# A minibinder against a YgjP-like metallopeptidase domain

The binder covers an exposed β-strand edge and the neighbouring helices of a YgjP-like metallopeptidase domain-containing protein from the Patescibacteria group.

Target sequence: MRLALYRDGRVVLTLPFFVSYRRGRTFLESKRDWIREKTKDLVSRPENILHRGSKKEYRDSRKSARQLIEERLKYFQQFYAVTWKRVSIRNQKTRWGSCSRTGSLSFNYRLLLLPPHLRDYIVVHEMCHLKELNHSRRFWALVAKTFPDYKELRRELKPL

Starting binder, 87 residues: MSKEVKFKFNLPKKGGERFIVSIIYKSSDEEKLKKIKSKEKDFKKIAEKYGASYDPSSPKPTENPGFFPDLLEFLQDFIEIFAKALQ

A model of the two together, with the target as the first chain:
């Protein structure tokens, strides 16, 4: 029986031909502290990502960023049932995204450089503003449907 | 020759990450492989219990947003079904 953890958040459990519940449970319990330790540091610091890049990187990445972000918007649209007027790709060093009162969404091209779960969190966050403009209890309830741990995600993405 | 059955899930965790969990069972016994494959509904029920999706490529909204299960508990529940199916 083998358990592998990867820095990108993949977890692979390989089971042998014969599997007993007792031996499986004993194996996993023996890995409890190892799992806890290995899963602490799976995320790159977002503030380092915000401060990097160039005008050339922005121009070269803008199309790929748009394609990725629009794909994620379409995926989450089936759950949140919202529509937006336009999507803009920005090169800002102070924020990851925004939503206007008229339903225009803006995203930083550096979302390409974030881990997938942080990237999806930003997309969902801005989509939820299409329903709730303020960071009210209702807004966070919408975000929490996908990311119940949004408070920790906010801390990871907080610019310093 | 050994063959394999694979199950993949997108499991939420504390700290803002989601695990992409792959459970791989290797066996040369085709009847055991069939038994494990027949338990797909039970594995989906465990995924629902932990707010996991059977689609490992993306998270999706849940009806119960306040719960973050331990990865260890998720894996233990899976092993229990595997062991019962192979008795």
């Amino acid at each position: 029986m083998r358990l592998a953890l990867y820095r990108d958040g993949r977890v692979v459990l390989t089971l042998p031909f014969f599997v007993s519940y007792r031996r499986g449970r004993t194996f996993l319990e023996s890995k409890r502290d190892w799992i806890r330790e290995k899963t602490k540091d799976l995320v790159s610091r977002p503030e380092n990502i915000l401060h990097r890049g160039s005008k050339k990187e922005y121009r070269d990445s803008r199309k790929s960023a748009r394609q990725l972000i629009e794909e994620r918007l379409k995926y989450f649209q089936q759950f949140y049932a919202v529509t937006w007027k336009r999507v803009s790709i920005r090169n800002q060093k102070t924020r990851w995204g925004s939503c206007s009162r008229t339903g225009s969404l803006s995203f930083n091209y550096r979302l390409l450089l974030l881990p997938p779960h942080l990237r999806d969190y930003i997309v969902v966050h801005e989509m939820c503003h299409l329903k709730e403009l303020n960071h009210s209890r209702r807004f966070w309830a919408l975000v929490a449907k996908t990311f119940p741990d949004y408070k920790e995600l906010r801390r990871e993405l907080k610019p310093l | 020759m050994s063959k394999e059955v694979k199950f993949k899930f997108n499991l939420p965790k504390k700290g803002g990450e989601r695990f992409i969990v792959s459970i791989i069972y290797k066996s040369s016994d085709e009847e055991k492989l069939k038994k494990i494959k027949s338990k797909e509904k039970d594995f989906k029920k465990i995924a629902e219990k932990y707010g996991a999706s059977y689609d490992p490529s993306s998270p999706k909204p849940t009806e119960n947003p306040g719960f973050f299960p331990d990865l260890l508990e998720f894996l233990q529940d899976f092993i229990e079904i595997f062991a019962k199916a192979l008795q």

The binder's second strand pairs with the target backbone at G9, V11, L13 and L15. Its second helix lies across a largely nonpolar patch that includes target L13, L15, Y21 and L28. Every structure and outcome here comes from computation, with nothing measured in an assay. Each mutant is built on, and compared with, the best design so far, called the incumbent.

## The paired strand and outlying loops

The mutant with binder replacements Y25K, K32Q and G66A is predicted to bind less strongly, so the starting design stays. At the end of the paired strand, lysine keeps the tyrosine's contacts with target L15, P16 and F17 and adds a hydrogen bond to the P16 backbone. In the first helix, Q32 only grazes target F17, where K32 rests against it, and loop position 66 has no lasting contact. Poorer cover of target F17 may explain the loss.

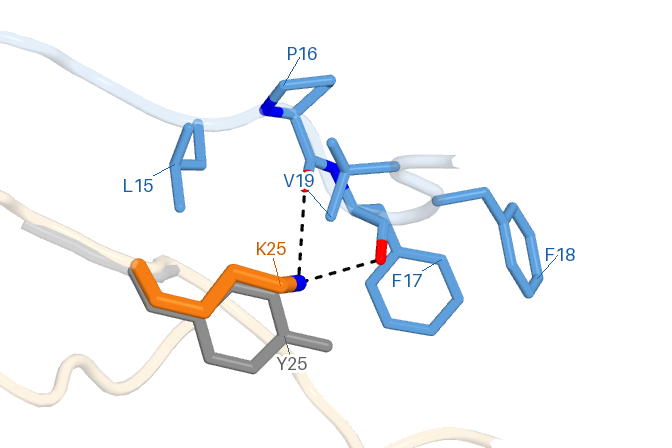
Y25K near target L15, P16, F17, F18 and V19, with the old binder laid onto the new pose, the old side chain gray, the new one orange and target residues blue. These views use one predicted model apiece and draw its polar contacts as dashes; only those that persist from model to model count as bonds in the text.

S2E registers as flat in predicted affinity and is not kept. Neither serine nor glutamate engages the target from this loop at the binder's N-terminus.

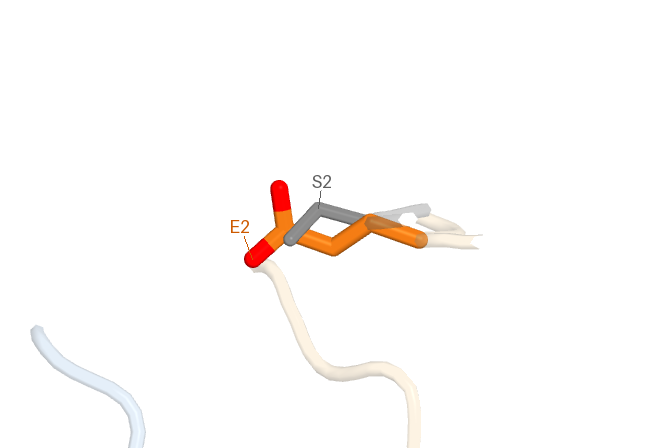
S2E, with no target residue close enough to draw.

The predicted affinity of the I24T, K60I, P61T mutant, set against the incumbent, comes out about even. Threonine gives up the isoleucine's packing on target V12 but preserves the backbone hydrogen bonds to L13 and L15, which may matter more here. Binder loop positions 60 and 61 have no steady partner before or after. The incumbent stands.

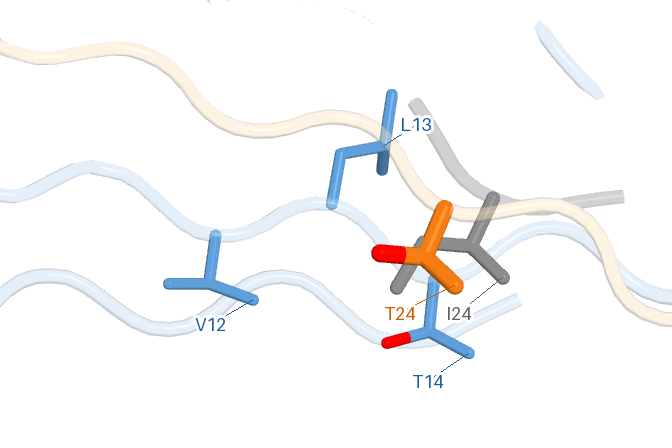
I24T beside target V12, L13 and T14.

If the binder carries G66A alone, it is expected to bind about as strongly. This loop position still makes no stable contact, and the replacement is dropped. Its neutrality suggests that the first mutant's loss comes from Y25K, K32Q or the combination.

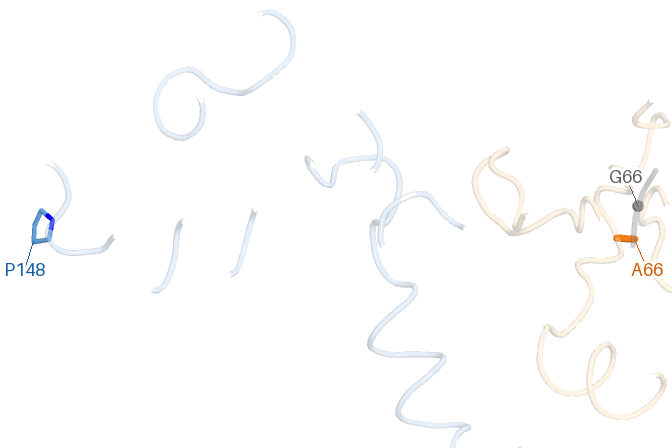
G66A with target P148.

## The second helix and the loop before the paired strand

P65R with L72F has no clear effect on predicted binding, and neither is retained. In the binder helix, phenylalanine keeps the leucine's contacts with target L28 and R32 and also reaches E29, while binder Q76 loses its hydrogen bond to that glutamate. Loop position 65 stays out of the interface. The larger ring seems to fit without offering a net benefit.

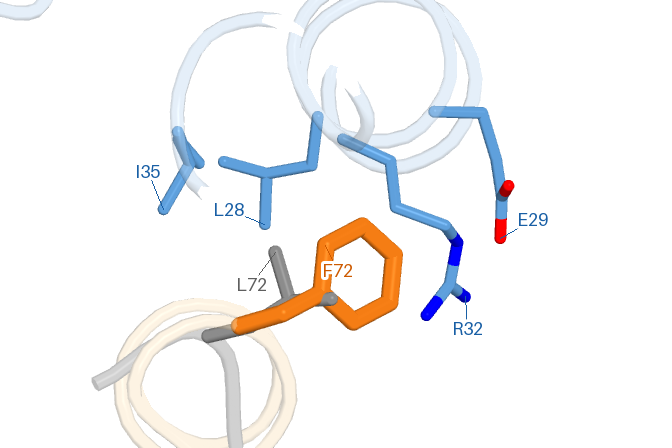
L72F among target L28, E29, R32 and I35.

The R18Q mutant is predicted to bind about as strongly as the incumbent, which stays. Both side chains merely brush target G9 from the loop before the paired strand, so the positive charge appears dispensable.

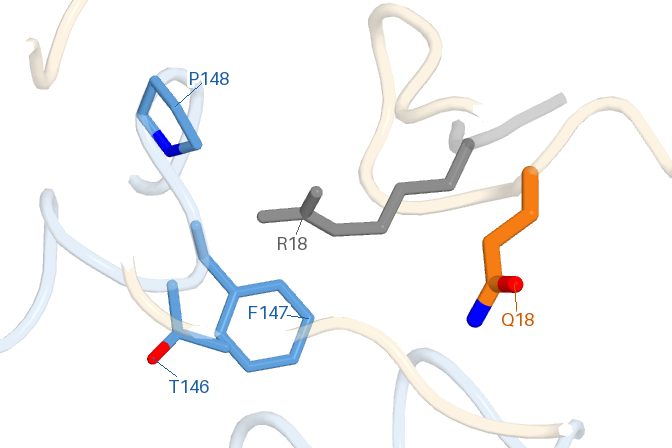
R18Q with target T146, F147 and P148.

For V21I, L75V and Q76A together, predicted affinity is down, and the mutant is set aside. On the binder strand, isoleucine loosens the valine's contact with target V11. In the helix, V75 keeps target L28 and adds L13, but A76 loses the glutamine's hydrogen bond to target E29 and hardly reaches L28. Shorter helix side chains may fill the interface less well, though the three effects cannot be separated.

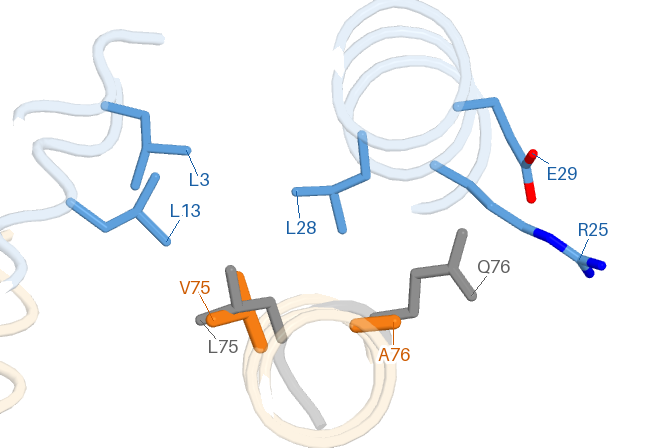
Q76A and L75V near target L3, L13, R25, L28 and E29.

Set against the incumbent, L75A comes out behind in computed affinity and is discarded. Alanine still meets target L28, but binder I23 and I79 both lose their packing on target L13. Leucine's bulk plausibly holds together the nonpolar cluster where strand and helix meet the target, which would also fit the result for the mutant containing L75V.

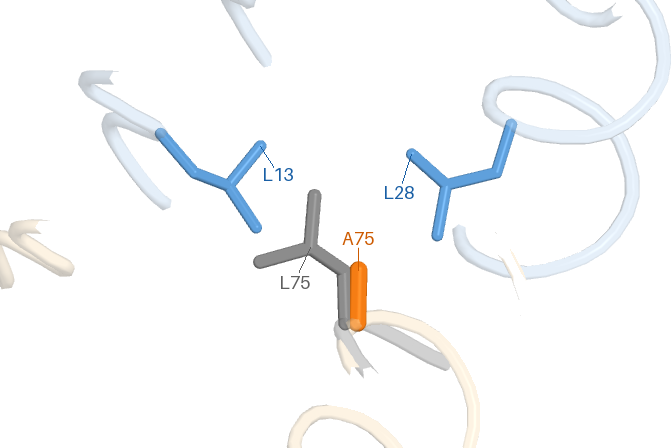
L75A with target L13 and L28, the old binder overlaid on the new pose.

If the binder takes E17Q, it is predicted to bind more strongly. Glutamate in this loop rests only on target V43, whereas glutamine also lies against L42 and N48 and hydrogen-bonds to N48. Nearby, binder F19 gains contacts with target G9 and L42. A neutral amide can donate hydrogen bonds and is easier to bury than a carboxylate, which may let the loop settle closer. This mutant becomes the incumbent.

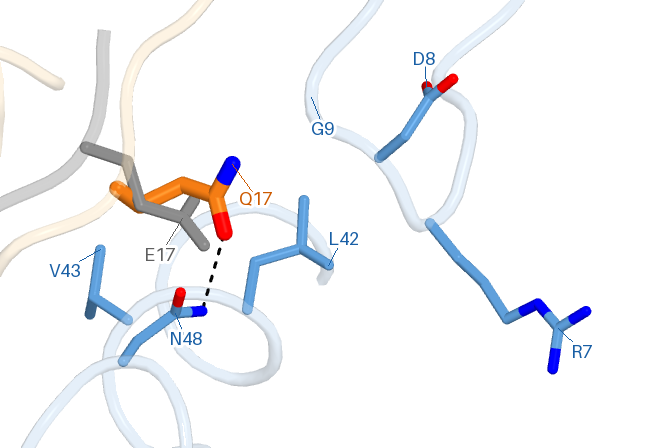
E17Q with target R7, D8, G9, L42, V43 and N48, the old binder overlaid on the new pose.

Q76I improves predicted binding and is carried forward. In the incumbent helix, glutamine touches target R25 and L28 and hydrogen-bonds to E29. Isoleucine forfeits that bond but packs against target Y21, R25, L28 and E29. Charged side chains have nonpolar stems, and covering them seems more useful here than the polar link. The alanine tried earlier offers little of either.

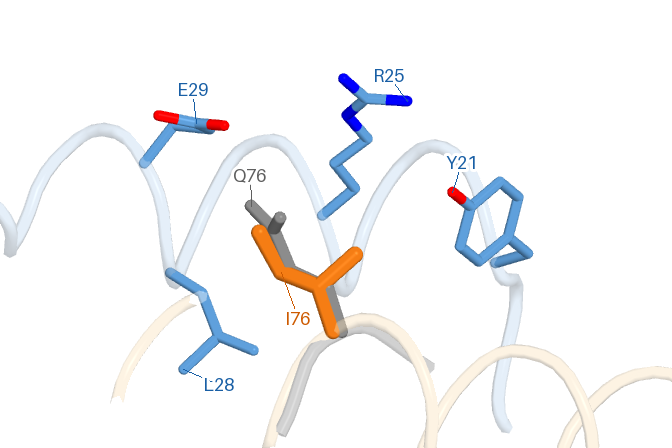
Q76I with target Y21, R25, L28 and E29, the old binder overlaid on the new pose.

## The periphery and the second helix

The K41E, F68P mutant is expected to bind less strongly and is not adopted. Binder loop residue F68 leans on target P148 and D149, contacts that proline loses, while position 41 in the first helix has no steady partner either way. The missing ring or proline's backbone restriction could be responsible, though the charge reversal cannot be excluded.

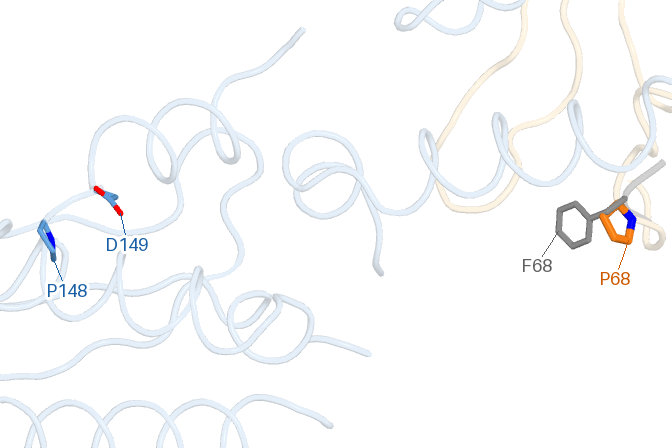
F68P beside target P148 and D149.

I36V leaves computed affinity flat and the incumbent in place. It trims a methyl group from the binder's first helix at a position that does not engage the target.

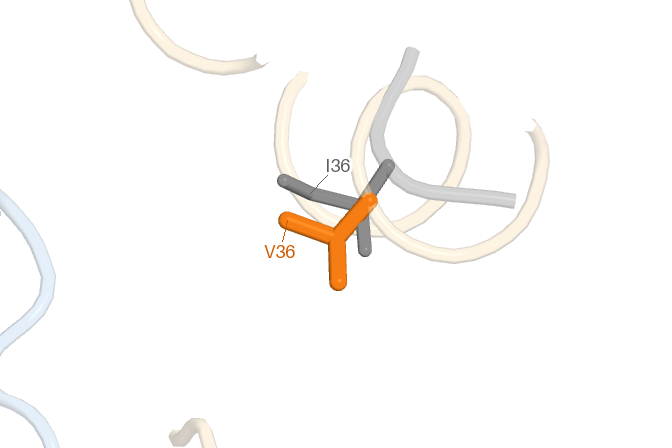
I36V, with no target residue near enough to show.

The modelled affinity of the F67H, I81V, F82V mutant comes out ahead of the incumbent, and all three replacements are kept. In the helix, V82 retains the phenylalanine's contact with target L15 and adds V19. Loop position 67 and helix position 81 make no lasting contact before or after. Binder K26 now packs against target T14 and forms backbone hydrogen bonds with L15 and F17. A slimmer helix may allow this longer strand pairing, but no single replacement can be credited.

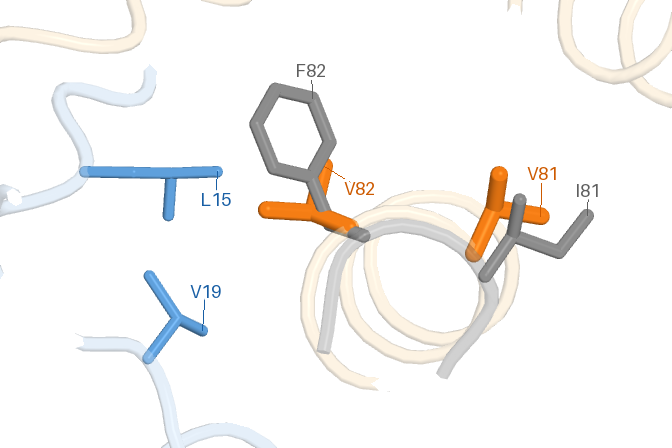
F82V and I81V with target L15 and V19.

With S57N, the binder is expected to hold the target about as strongly, so serine stays. Both small polar residues sit in a loop without steady target contact.

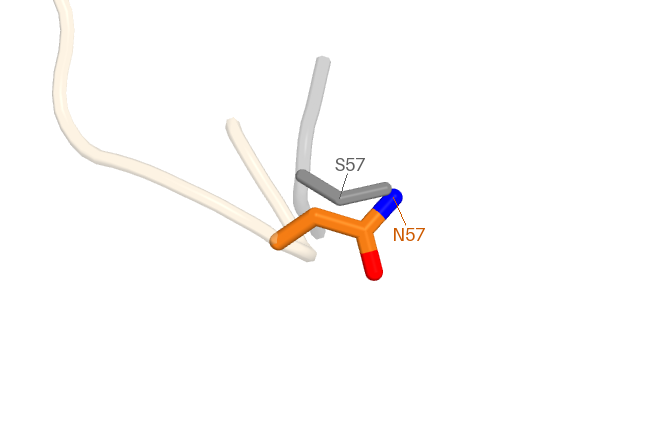
S57N, with no target residue within drawing distance.

Together, E73R, I79E and L86R greatly weaken predicted binding and are rejected. All lie in the binder's second helix. R73 loses the glutamate's salt bridge to target R32 and exchanges one like-charged neighbour, target E29, for another, R25. E79 puts a carboxylate against target L15, Y21, G24 and L28 and loses the isoleucine's contacts with M1 and L13. R86 keeps target V19, reaches F18 and hydrogen-bonds to the backbone of F17 through V19. Charge in a nonpolar patch and the lost salt bridge are plausible costs, though neither is tested alone.

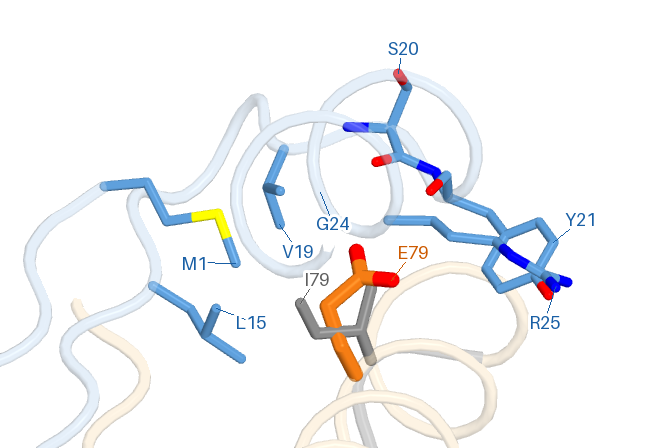
I79E among target M1, L15, V19, S20, Y21, G24 and R25.

The F78L, I79V mutant is predicted to bind more strongly and takes over as the incumbent. Helix position 78 has no stable target contact with either residue. V79 rests on target L15 in place of the isoleucine's wider spread over M1, L13, Y21, G24 and L28, while binder S22 and I24 gain packing on target V12 and T14, respectively. The strand may seat better, but the contacts do not clearly explain the gain.

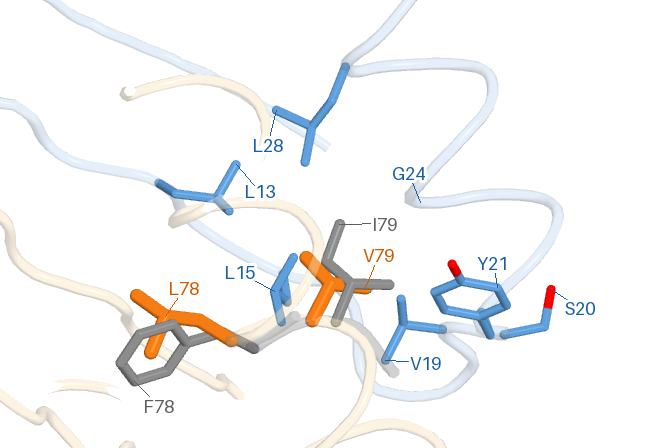
I79V and F78L with target L13, L15, V19, S20, Y21, G24 and L28.

## The whole interface

The best design overall carries E17Q, F67H, Q76I, F78L, I79V, I81V and F82V. It is predicted to bind far better than the start, and its interface is modelled with confidence.

Final binder: MSKEVKFKFNLPKKGGQRFIVSIIYKSSDEEKLKKIKSKEKDFKKIAEKYGASYDPSSPKPTENPGHFPDLLEFLIDLVEVVAKALQ

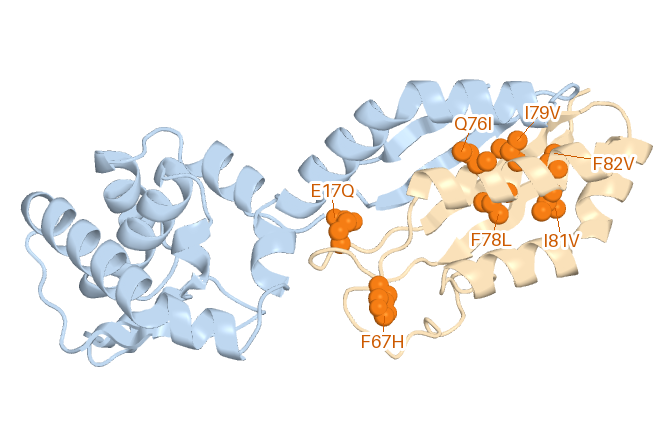
The final complex, with the target pale blue, the binder pale orange and side chains that differ from the start as orange spheres.

The predictions favor a binder whose residues 20 to 26 pair along the target's strand edge from G9 to F17. Binder position 24 tolerates threonine, while Y25 and K32, near target F17, are safer left alone. In the preceding loop, neutral glutamine at binder position 17 is preferred to glutamate for reaching target L42 and N48.

On the binder helix, the predictions favor medium-sized aliphatic side chains: leucine at 75 against target L13 and L28, isoleucine at 76 against the target helix, and valines at 79 and 82 against target L15, although the valines are supported only in combinations. Binder position 72 accepts leucine or phenylalanine.

The clearest replacement to avoid is alanine at binder position 75. Combined mutants also argue against shrinking position 76, exchanging F68 for proline, reversing the charge at 73 and bringing charge into the helix's nonpolar face around 79.